The starting design is a 115-residue nanobody set against an IclR family transcriptional regulator from Actinomycetes, possibly just one domain of that protein. All structures here are computed, and every binding outcome is a prediction drawn from a modeled interface rather than a measurement.

Target sequence: MTLRVFELASSVLGSFDLRTEASHVMSDLAARFDENVYLVVPDGARAMCLDLIESSRPVRVMSLSVGRSLPLFIGGAPLALLAELEDTSLPKVLATGPLSTPLGDEVTEEELRSVLVQTRKRGYAISLEDVTPGVAALGACIFDRSGRPVAALSFGGFIANFAQPRLTELADALVEGALTISKRLGFQSTH

Starting nanobody: QVQLQESGGGLVQPGGSLRLSCAASGSISSFRIMGWYRQPPGKQREWVATITSFGGTYYADSVKGRFAISRDNAKNTVYLQMNDLKPEDTAVYYCNALSSRDNSWGQGTQVTVSS

Backbone model:
């Protein structure tokens, strides 16, 4: 087996393992909160949706679907990944040129770095109308056994449903869910 | 970190009005959600009103038609106009501002509605 074939096989096996270990947590979060639940993976300067459980709400808001991607600098799950991949992925993001959201807001490097610092301190990412008017998202990073960020778990939905105190309830559940998936992948958190 | 300071609270009779202000120490243009919350005596903090950066306003059922939230980005201030006040509106009122960077709370201002 060549190194290239081994790398492809390992990536495919990792993706299957990730989706399998995430599926119960995603279903539990969707049942408890009735918001969209996303599983997102990094792909260079972008993040790709690997899995999604849609809410049952009559009016659904969707910013991302399976197989679609966002730049790492916008959205709940992408920002959560970028915060943990800053050293390796931020240069790639910045190399894509001047940064702006789909809504036309300019994003400076200084502002983005400040968001990433607070995301790491807080333990989750917050995205408010970065992608779509009226849509909010939260993201929490998932780590493998080596401690590398490999995915993010995300809630998304109508922005009014993400105001406090529900923001804190969603964030706590998301962080706990992401940690559960990480531990199932062999991640050993430090005290 | 942006600091928030509420003002405009006080003692008012039932049916009266108050206007609360939430002044920020810096620009509020990056805050996509700003809102008012209240903590009645002996109860948990509850949501009152939200304003988004695109002008959407949302209210708890208990205050709809009586309260109006607004924002003035030039003054870095969010307001809550409270009309037809009732004894059950008695609470400490808090301002919250949320962006991708910050989740900031003010220290609160007391509103007391008493005959």
């Amino acid at each position: 087996m060549t190194l290239r074939v081994f790398e492809l096989a390992s990536s495919v096996l990792g993706s299957f393992d990730l989706r399998t270990e995430a599926s119960h947590v995603m279903s539990d979060l969707a049942a408890r909160f009735d918001e969209n639940v996303y599983l997102v993976v990094p792909d260079g300067a972008r993040a790709m949706c690997l899995d999604l459980i849609e809410s049952s709400r009559p009016v659904r808001v969707m910013s991302l679907s399976v197989g679609r991607s966002l730049p790492l600098f916008i959205g709940g799950a992408p920002l959560a990944l970028l915060a943990e991949l800053e050293d390796t992925s931020l240069p790639k993001v910045l190399a894509t040129g001047p940064l702006s959201t789909p809504l036309g807001d300019e994003v400076t490097e200084e502002e983005l770095r400040s968001v990433l610092v607070q995301t790491r301190k807080r333990g989750y990412a917050i995205s408010l109308e970065d992608v779509t008017p009226g849509v909010a998202a939260l993201g929490a990073c998932i780590f493998d056994r080596s401690g590398r960020p490999v995915a993010a778990l995300s809630f998304g939905g109508f922005i009014a449903n993400f105001a406090q105190p529900r923001l804190t309830e969603l964030a706590d559940a998301l962080v706990e869910g992401a940690l559960t998936i990480s531990k199932r992948l062999g991640f050993q958190s430090t005290h | 970190q942006v600091q928030l300071q509420e003002s405009g609270g006080g003692l008012v009779q039932p049916g009266g009005s108050l206007r609360l202000s939430c002044a920020a120490s810096g620009s509020i243009s990056s805050f996509r959600i700003m809102g008012w919350y209240r903590q009645p005596p002996g109860k948990q903090r509850e949501w009152v009103a939200t304003i988004t950066s695109f002008g959407g306003t949302y209210y708890a059922d208990s205050v709809k038609g009586r309260f109006a939230i607004s924002r003035d980005n030039a003054k870095n201030t969010v307001y809550l106009q409270m009309n037809d006040l009732k004894p059950e509106d008695t609470a400490v009122y808090y301002c919250n501002a949320l962006s991708s960077r910050d989740n900031s709370w003010g220290q609160g201002t007391q509103v007391t509605v008493s005959s």

Numbering runs sequentially along each chain, not by an antibody scheme. In CDR1, Arg32 forms a salt bridge with the target's Asp105, while Ile33 rests on the target's Leu128 and Ile159. CDR2 hydrogen bonds to the target's Glu129, and CDR3 reaches from the target's Leu128 to the helix carrying Val115 and Arg122. Framework residues Tyr37 and Trp105 meet the target's Gln164.

Each mutant is built on the working design, the best one so far, and compared with it. Substitutions are always in the nanobody.

## Mutant 1: positions 58 and 100

Problem: Up, down or flat: predicted binding after changing tyrosine 58 to proline and serine 100 to leucine?

Solution: Far down, with no reliable pose. Tyr58 in CDR2 lay against the target's Phe158 and Ala160, and Ser100 in CDR3 hydrogen bonded to its Arg122 and Ile126 backbone. Proline may distort CDR2, or leucine may crowd a polar site.

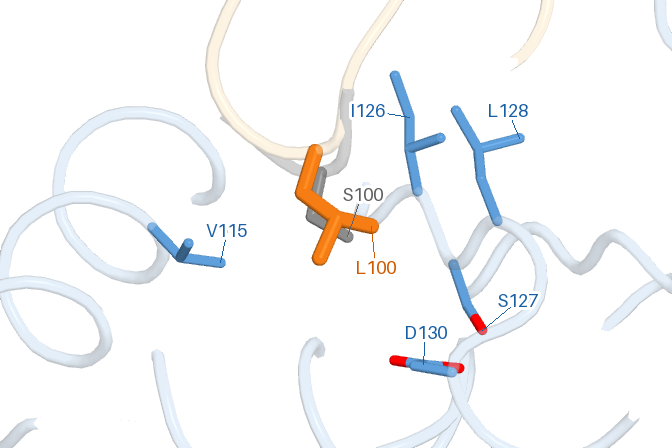
Serine 100 to leucine near the target's Val115, Ile126 and Leu128, with the old side chain gray, the new one orange and target residues blue. Dashes in these pictures mark polar contacts in a single prediction; some don't hold up in repeat predictions, and the text doesn't count them.

## Mutant 2: position 56

Problem: Would skipping glycine 56 to isoleucine mean missing a better predicted binder?

Solution: Yes, it is predicted to bind better and becomes the working design. Gly56 had no stable contact, whereas isoleucine reaches the target's Pro133, a natural hydrophobic partner. Neighboring Thr52 and Ser53 gain hydrogen bonds to the target's Glu129. Together these apparently outweigh contacts lost by the nanobody's Tyr58, Leu98 and Trp105.

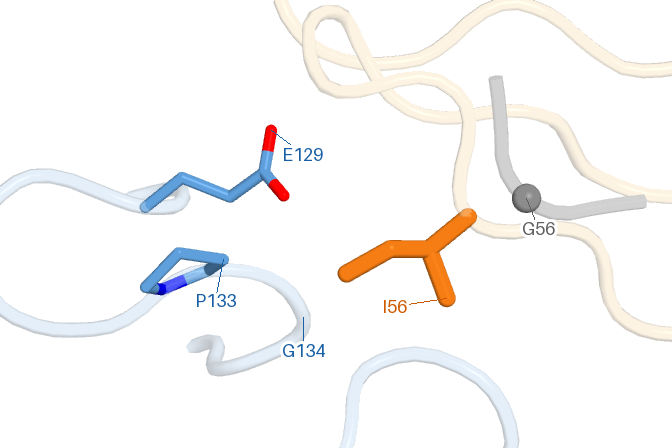
Glycine 56 to isoleucine beside the target's Glu129, Pro133 and Gly134.

## Mutant 3: position 98

Problem: Would changing leucine 98 to asparagine make predicted binding better or worse?

Solution: Much worse, and the model finds no convincing placement. Leu98 in CDR3 sat against the target's Leu128. A polar amide probably cannot replace that greasy contact.

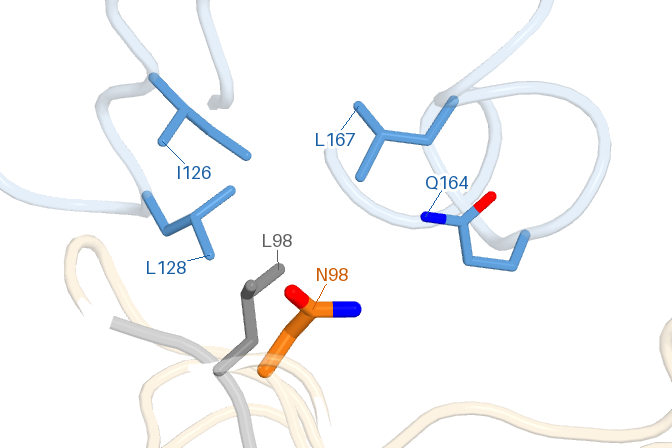
Leucine 98 to asparagine among the target's Ile126, Leu128, Gln164 and Leu167.

## Mutant 4: positions 54 and 101

Problem: If we change phenylalanine 54 to tyrosine and arginine 101 to alanine, do we lose predicted affinity?

Solution: No, we gain it, and both carry forward. Tyr54 keeps the ring against the target's Leu103 and Glu129 and adds a hydrogen bond to its Asp105. Ala101 gives up the target's Ser114 and Gln118 but retains Val115. Either substitution could account for the gain.

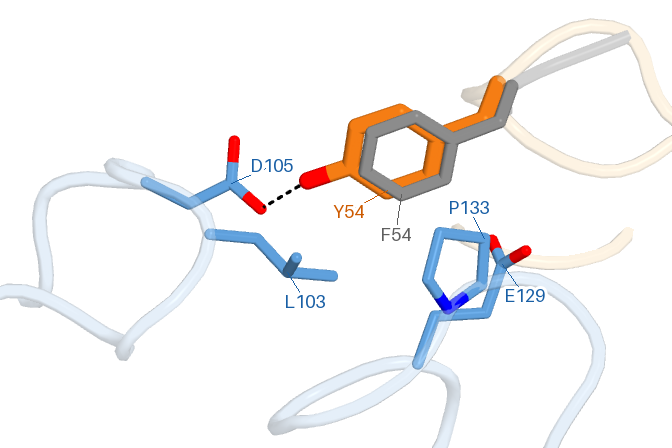
Phenylalanine 54 to tyrosine with the target's Leu103, Asp105, Glu129 and Pro133.

## Mutant 5: positions 53 and 99

Problem: Would a mutant changing serine 53 to valine and serine 99 to glutamate be expected to beat the working design?

Solution: Probably not; it falls far short. Valine loses Ser53's hydrogen bond to the target's Glu129. Position 99 only grazes the target's Leu128 either way, though a charge beside that hydrophobic residue may also cost something.

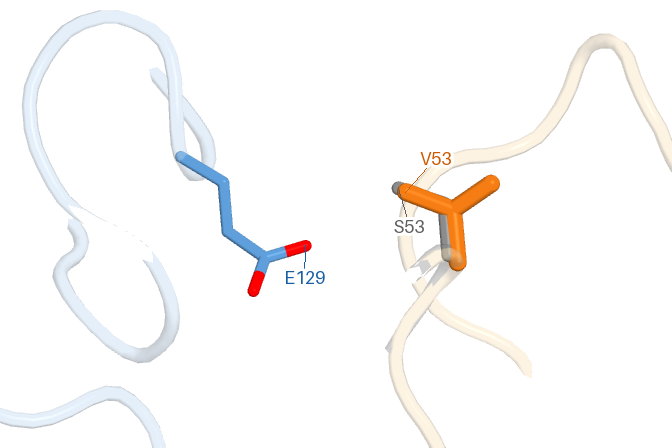
Serine 53 to valine next to the target's Glu129.

## Mutant 6: positions 52 and 53

Problem: What is the predicted verdict on threonine 52 to serine with serine 53 to glycine?

Solution: Beneficial, and both join the working design. Ser52 keeps the hydrogen bond to the target's Glu129, and Gly53 makes one through its backbone. Smaller residues may let CDR2 settle around the carboxylate, though the contacts alone show no obvious gain.

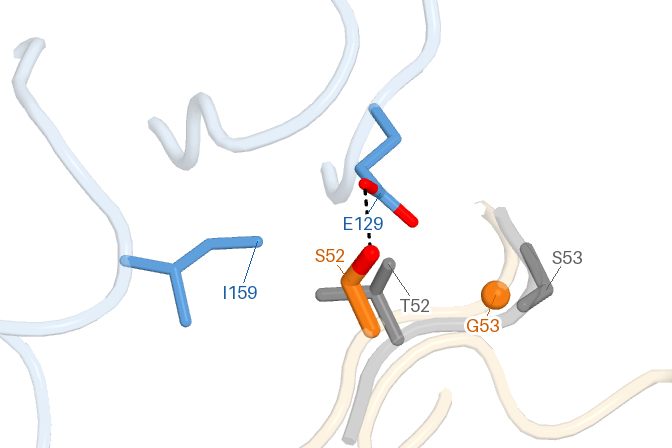
Threonine 52 to serine and serine 53 to glycine near the target's Glu129 and Ile159.

## Mutant 7: position 33

Problem: Does predicted binding go up, down or stay flat after isoleucine 33 to leucine?

Solution: About flat, so the working design stays. Leucine keeps the target's Ile159 but lets go of its Leu128. Elsewhere, Leu98 regains the target's Leu167 while Trp47 loses the target's Ala163, in what looks like an even trade.

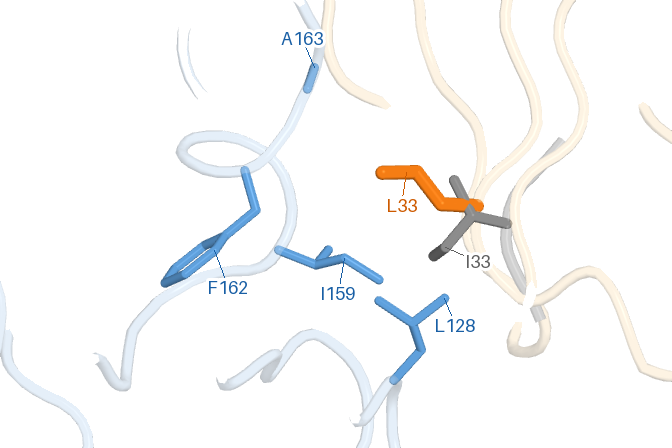
Isoleucine 33 to leucine among the target's Leu128, Ile159, Phe162 and Ala163.

## Mutant 8: positions 100 and 101

Problem: If we pass over serine 100 to glycine with alanine 101 to proline, do we miss a stronger predicted binder?

Solution: No, predicted binding drops sharply and no dependable pose emerges. Both original residues touched the target's Val115. Glycine removes the hydroxyl that likely bonds to the target's Ile126 backbone, and proline restricts the loop's shape; either could unseat CDR3.

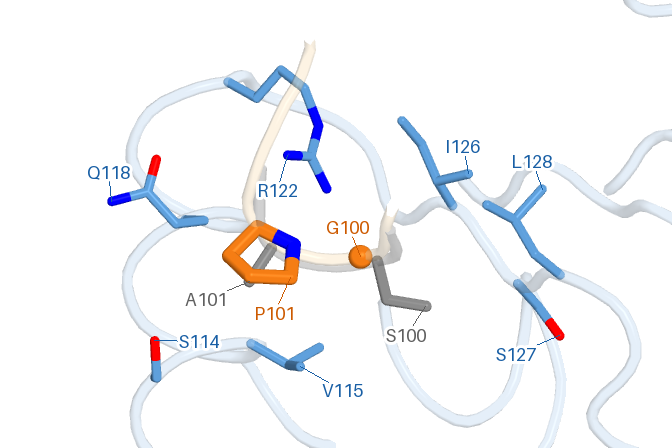
Serine 100 to glycine and alanine 101 to proline near the target's Val115, Arg122 and Ile126.

## Mutant 9: positions 50 and 52

Problem: Is a mutant with threonine 50 to alanine and serine 52 to aspartate predicted to bind better or worse?

Solution: Worse. Thr50 only brushed the target's Ile159, and alanine makes no lasting contact. Asp52 replaces a hydrogen bond with a negative charge beside the target's Glu129. Repulsion is the likely problem, and Tyr54 and Ile56 also slip off the target's Pro133.

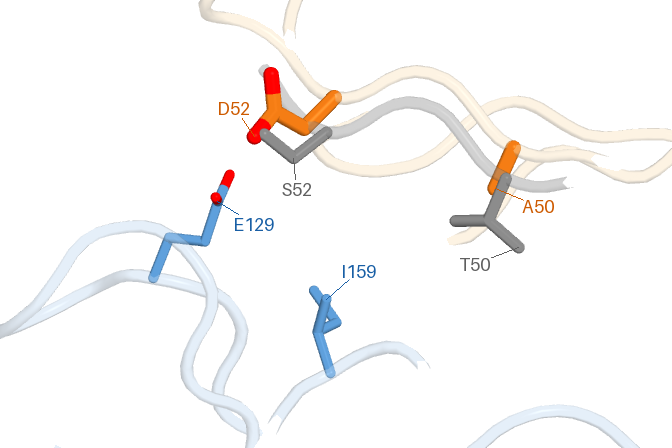
Serine 52 to aspartate and threonine 50 to alanine near the target's Glu129 and Ile159.

## Mutant 10: positions 32, 33 and 58

Problem: Do arginine 32 to lysine, isoleucine 33 to leucine and tyrosine 58 to asparagine together cost predicted affinity?

Solution: No, it rises, and all three carry forward. Lys32 preserves the salt bridge to the target's Asp105, Leu33 behaves as before, and Asn58 keeps the target's Ala160 while releasing its Ile159. Leu33 alone was neutral, which points to the other substitutions or the combination, but the contacts do not say why.

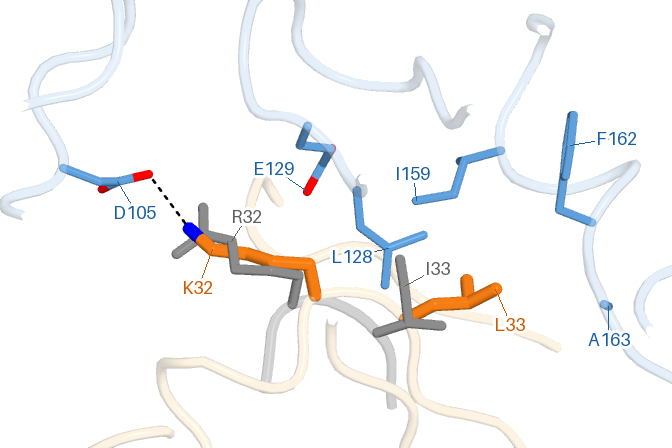
Arginine 32 to lysine and isoleucine 33 to leucine with the target's Asp105, Leu128 and Ile159.

## Mutant 11: positions 52 and 98

Problem: Built with serine 52 to glutamine and leucine 98 to isoleucine, would the nanobody outdo the working design in the model?

Solution: No, it trails by a wide margin. Ile98 keeps the target's Leu128 and Leu167 and adds its Ile126. Gln52, however, loses the hydrogen bond to the target's Glu129, and neighboring Tyr54 loses its hydrogen bonds too. The longer side chain may displace CDR2, though isoleucine could share the blame.

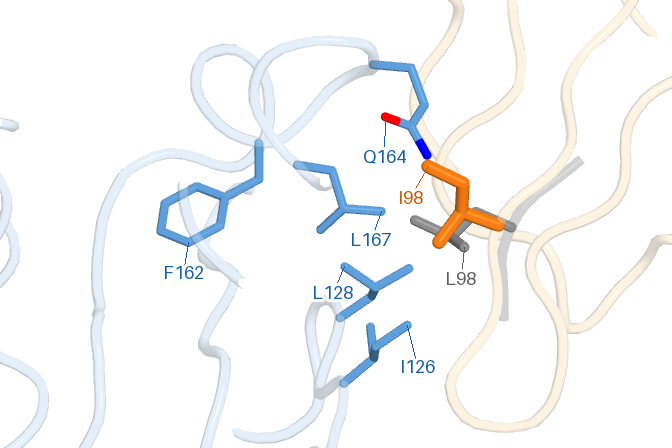
Leucine 98 to isoleucine among the target's Ile126, Leu128 and Leu167.

## Mutant 12: positions 54, 99 and 101

Problem: What is the computed verdict on tyrosine 54 to asparagine, serine 99 to tryptophan and alanine 101 to asparagine?

Solution: Strongly detrimental, with no trustworthy pose to inspect. The ring that lay on the target's Leu103, Glu129 and Pro133 is gone, and two small CDR3 residues near the target's Leu128 and Val115 grow. Lost packing and crowding are both plausible.

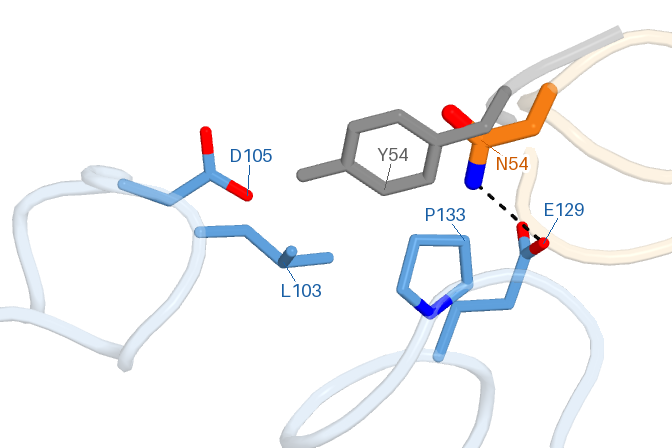
Tyrosine 54 to asparagine beside the target's Leu103, Asp105, Glu129 and Pro133.

## Mutant 13: position 54

Problem: Up, down or flat: expected binding after tyrosine 54 to glutamine?

Solution: Roughly flat, and tyrosine stays. Glutamine loses the target's Leu103 and Asp105 but still lies along its Glu129 and Pro133, keeping the backbone hydrogen bond to Glu129. Neither the ring nor its hydroxyl appears essential.

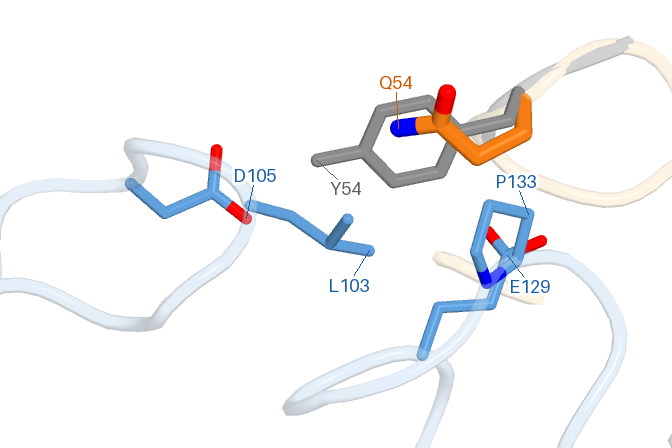
Tyrosine 54 to glutamine with the target's Leu103, Asp105, Glu129 and Pro133.

## Mutant 14: positions 53 and 56

Problem: Would leaving out glycine 53 to asparagine with isoleucine 56 to valine forfeit a better predicted binder?

Solution: No, predicted binding declines. Asn53 keeps the backbone hydrogen bond to the target's Glu129, but Val56 touches the target's Gly134 instead of Pro133 and Phe158. Valine may be too short, although added bulk at 53 could also matter.

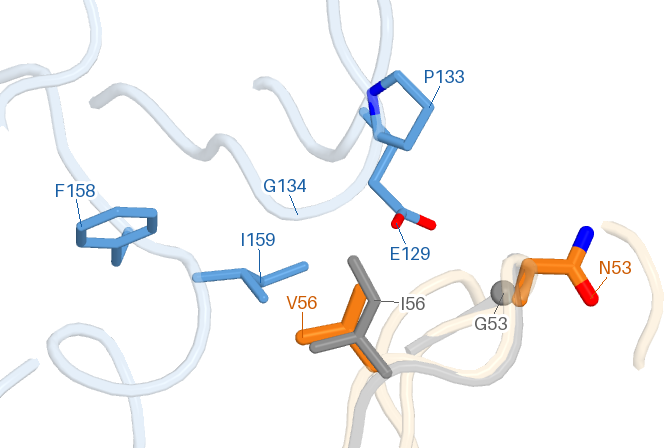
Isoleucine 56 to valine and glycine 53 to asparagine near the target's Glu129, Pro133, Gly134 and Phe158.

## Mutant 15: positions 54 and 103

Problem: Is modeled binding better or worse with tyrosine 54 to proline and asparagine 103 to aspartate?

Solution: Far worse. Asp103 in CDR3 gains a hydrogen bond to the target's Gln164, but Pro54 has no backbone NH to offer the target's Glu129 and merely rests against it. Ser52 loses its bond to that glutamate too, and Ile56 leaves the target's Pro133, suggesting a disrupted CDR2.

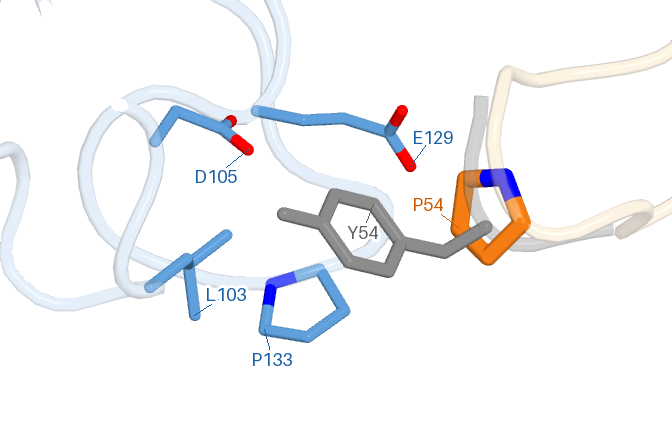
Tyrosine 54 to proline beside the target's Leu103, Asp105, Glu129 and Pro133.

## Mutant 16: positions 33, 54 and 58

Problem: If we change leucine 33 to glycine, tyrosine 54 to glycine and asparagine 58 to arginine, does predicted affinity suffer?

Solution: Yes, it falls steeply. Gly33 loses the target's Ile159, Gly54 retains only its backbone bond to the target's Glu129, and Arg58 touches the target's Ala160 as asparagine did. New framework contacts apparently cannot make up for the missing side chains.

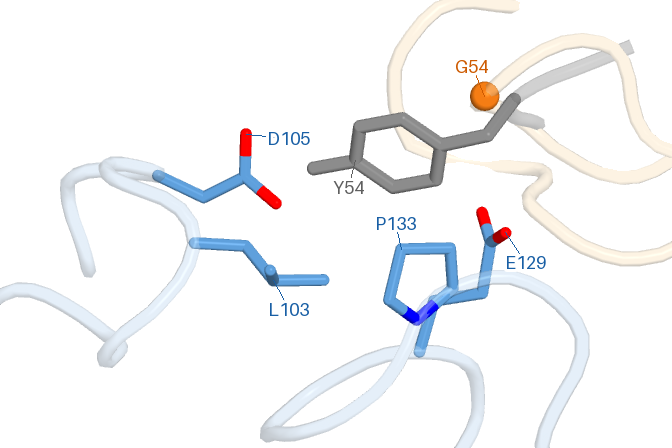
Tyrosine 54 to glycine near the target's Leu103, Asp105, Glu129 and Pro133.

## What this target wants

The best design is mutant 10, which also carries the substitutions of mutants 2, 4 and 6. It has a confidently modeled interface and is predicted to bind far better than the start.

Final nanobody: QVQLQESGGGLVQPGGSLRLSCAASGSISSFKLMGWYRQPPGKQREWVATISGYGITNYADSVKGRFAISRDNAKNTVYLQMNDLKPEDTAVYYCNALSSADNSWGQGTQVTVSS

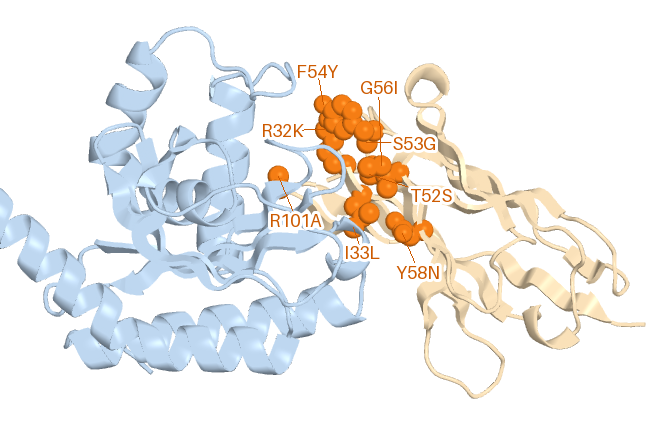
The final complex, with the target pale blue, the nanobody pale orange and side chains that differ from the start as orange spheres.

The predictions favor a CDR2 that surrounds the target's Glu129 with hydrogen bonds, using small, uncharged residues at 52 and 53 and the backbone at 54. Position 54 suits a side chain long enough to reach the target's Pro133, such as tyrosine or glutamine, and isoleucine at 56 covers the same proline.

Elsewhere, the favored designs keep a positive charge at 32 for the target's Asp105, leucine or isoleucine at 33 for its Ile159, and leucine at 98 for its Leu128 and Leu167. Ser100 holds CDR3 to the target's Arg122 and Ile126, alanine suffices at 101, and framework Tyr37 and Trp105 meet the target's Gln164.

The clearest thing to avoid is trading Leu98 for a polar residue like asparagine. On weaker evidence, since these came in combinations, the predictions also disfavor negative charge beside the target's Glu129, bulk at 52 or 53, prolines in the contacting loops, and replacing Ser100.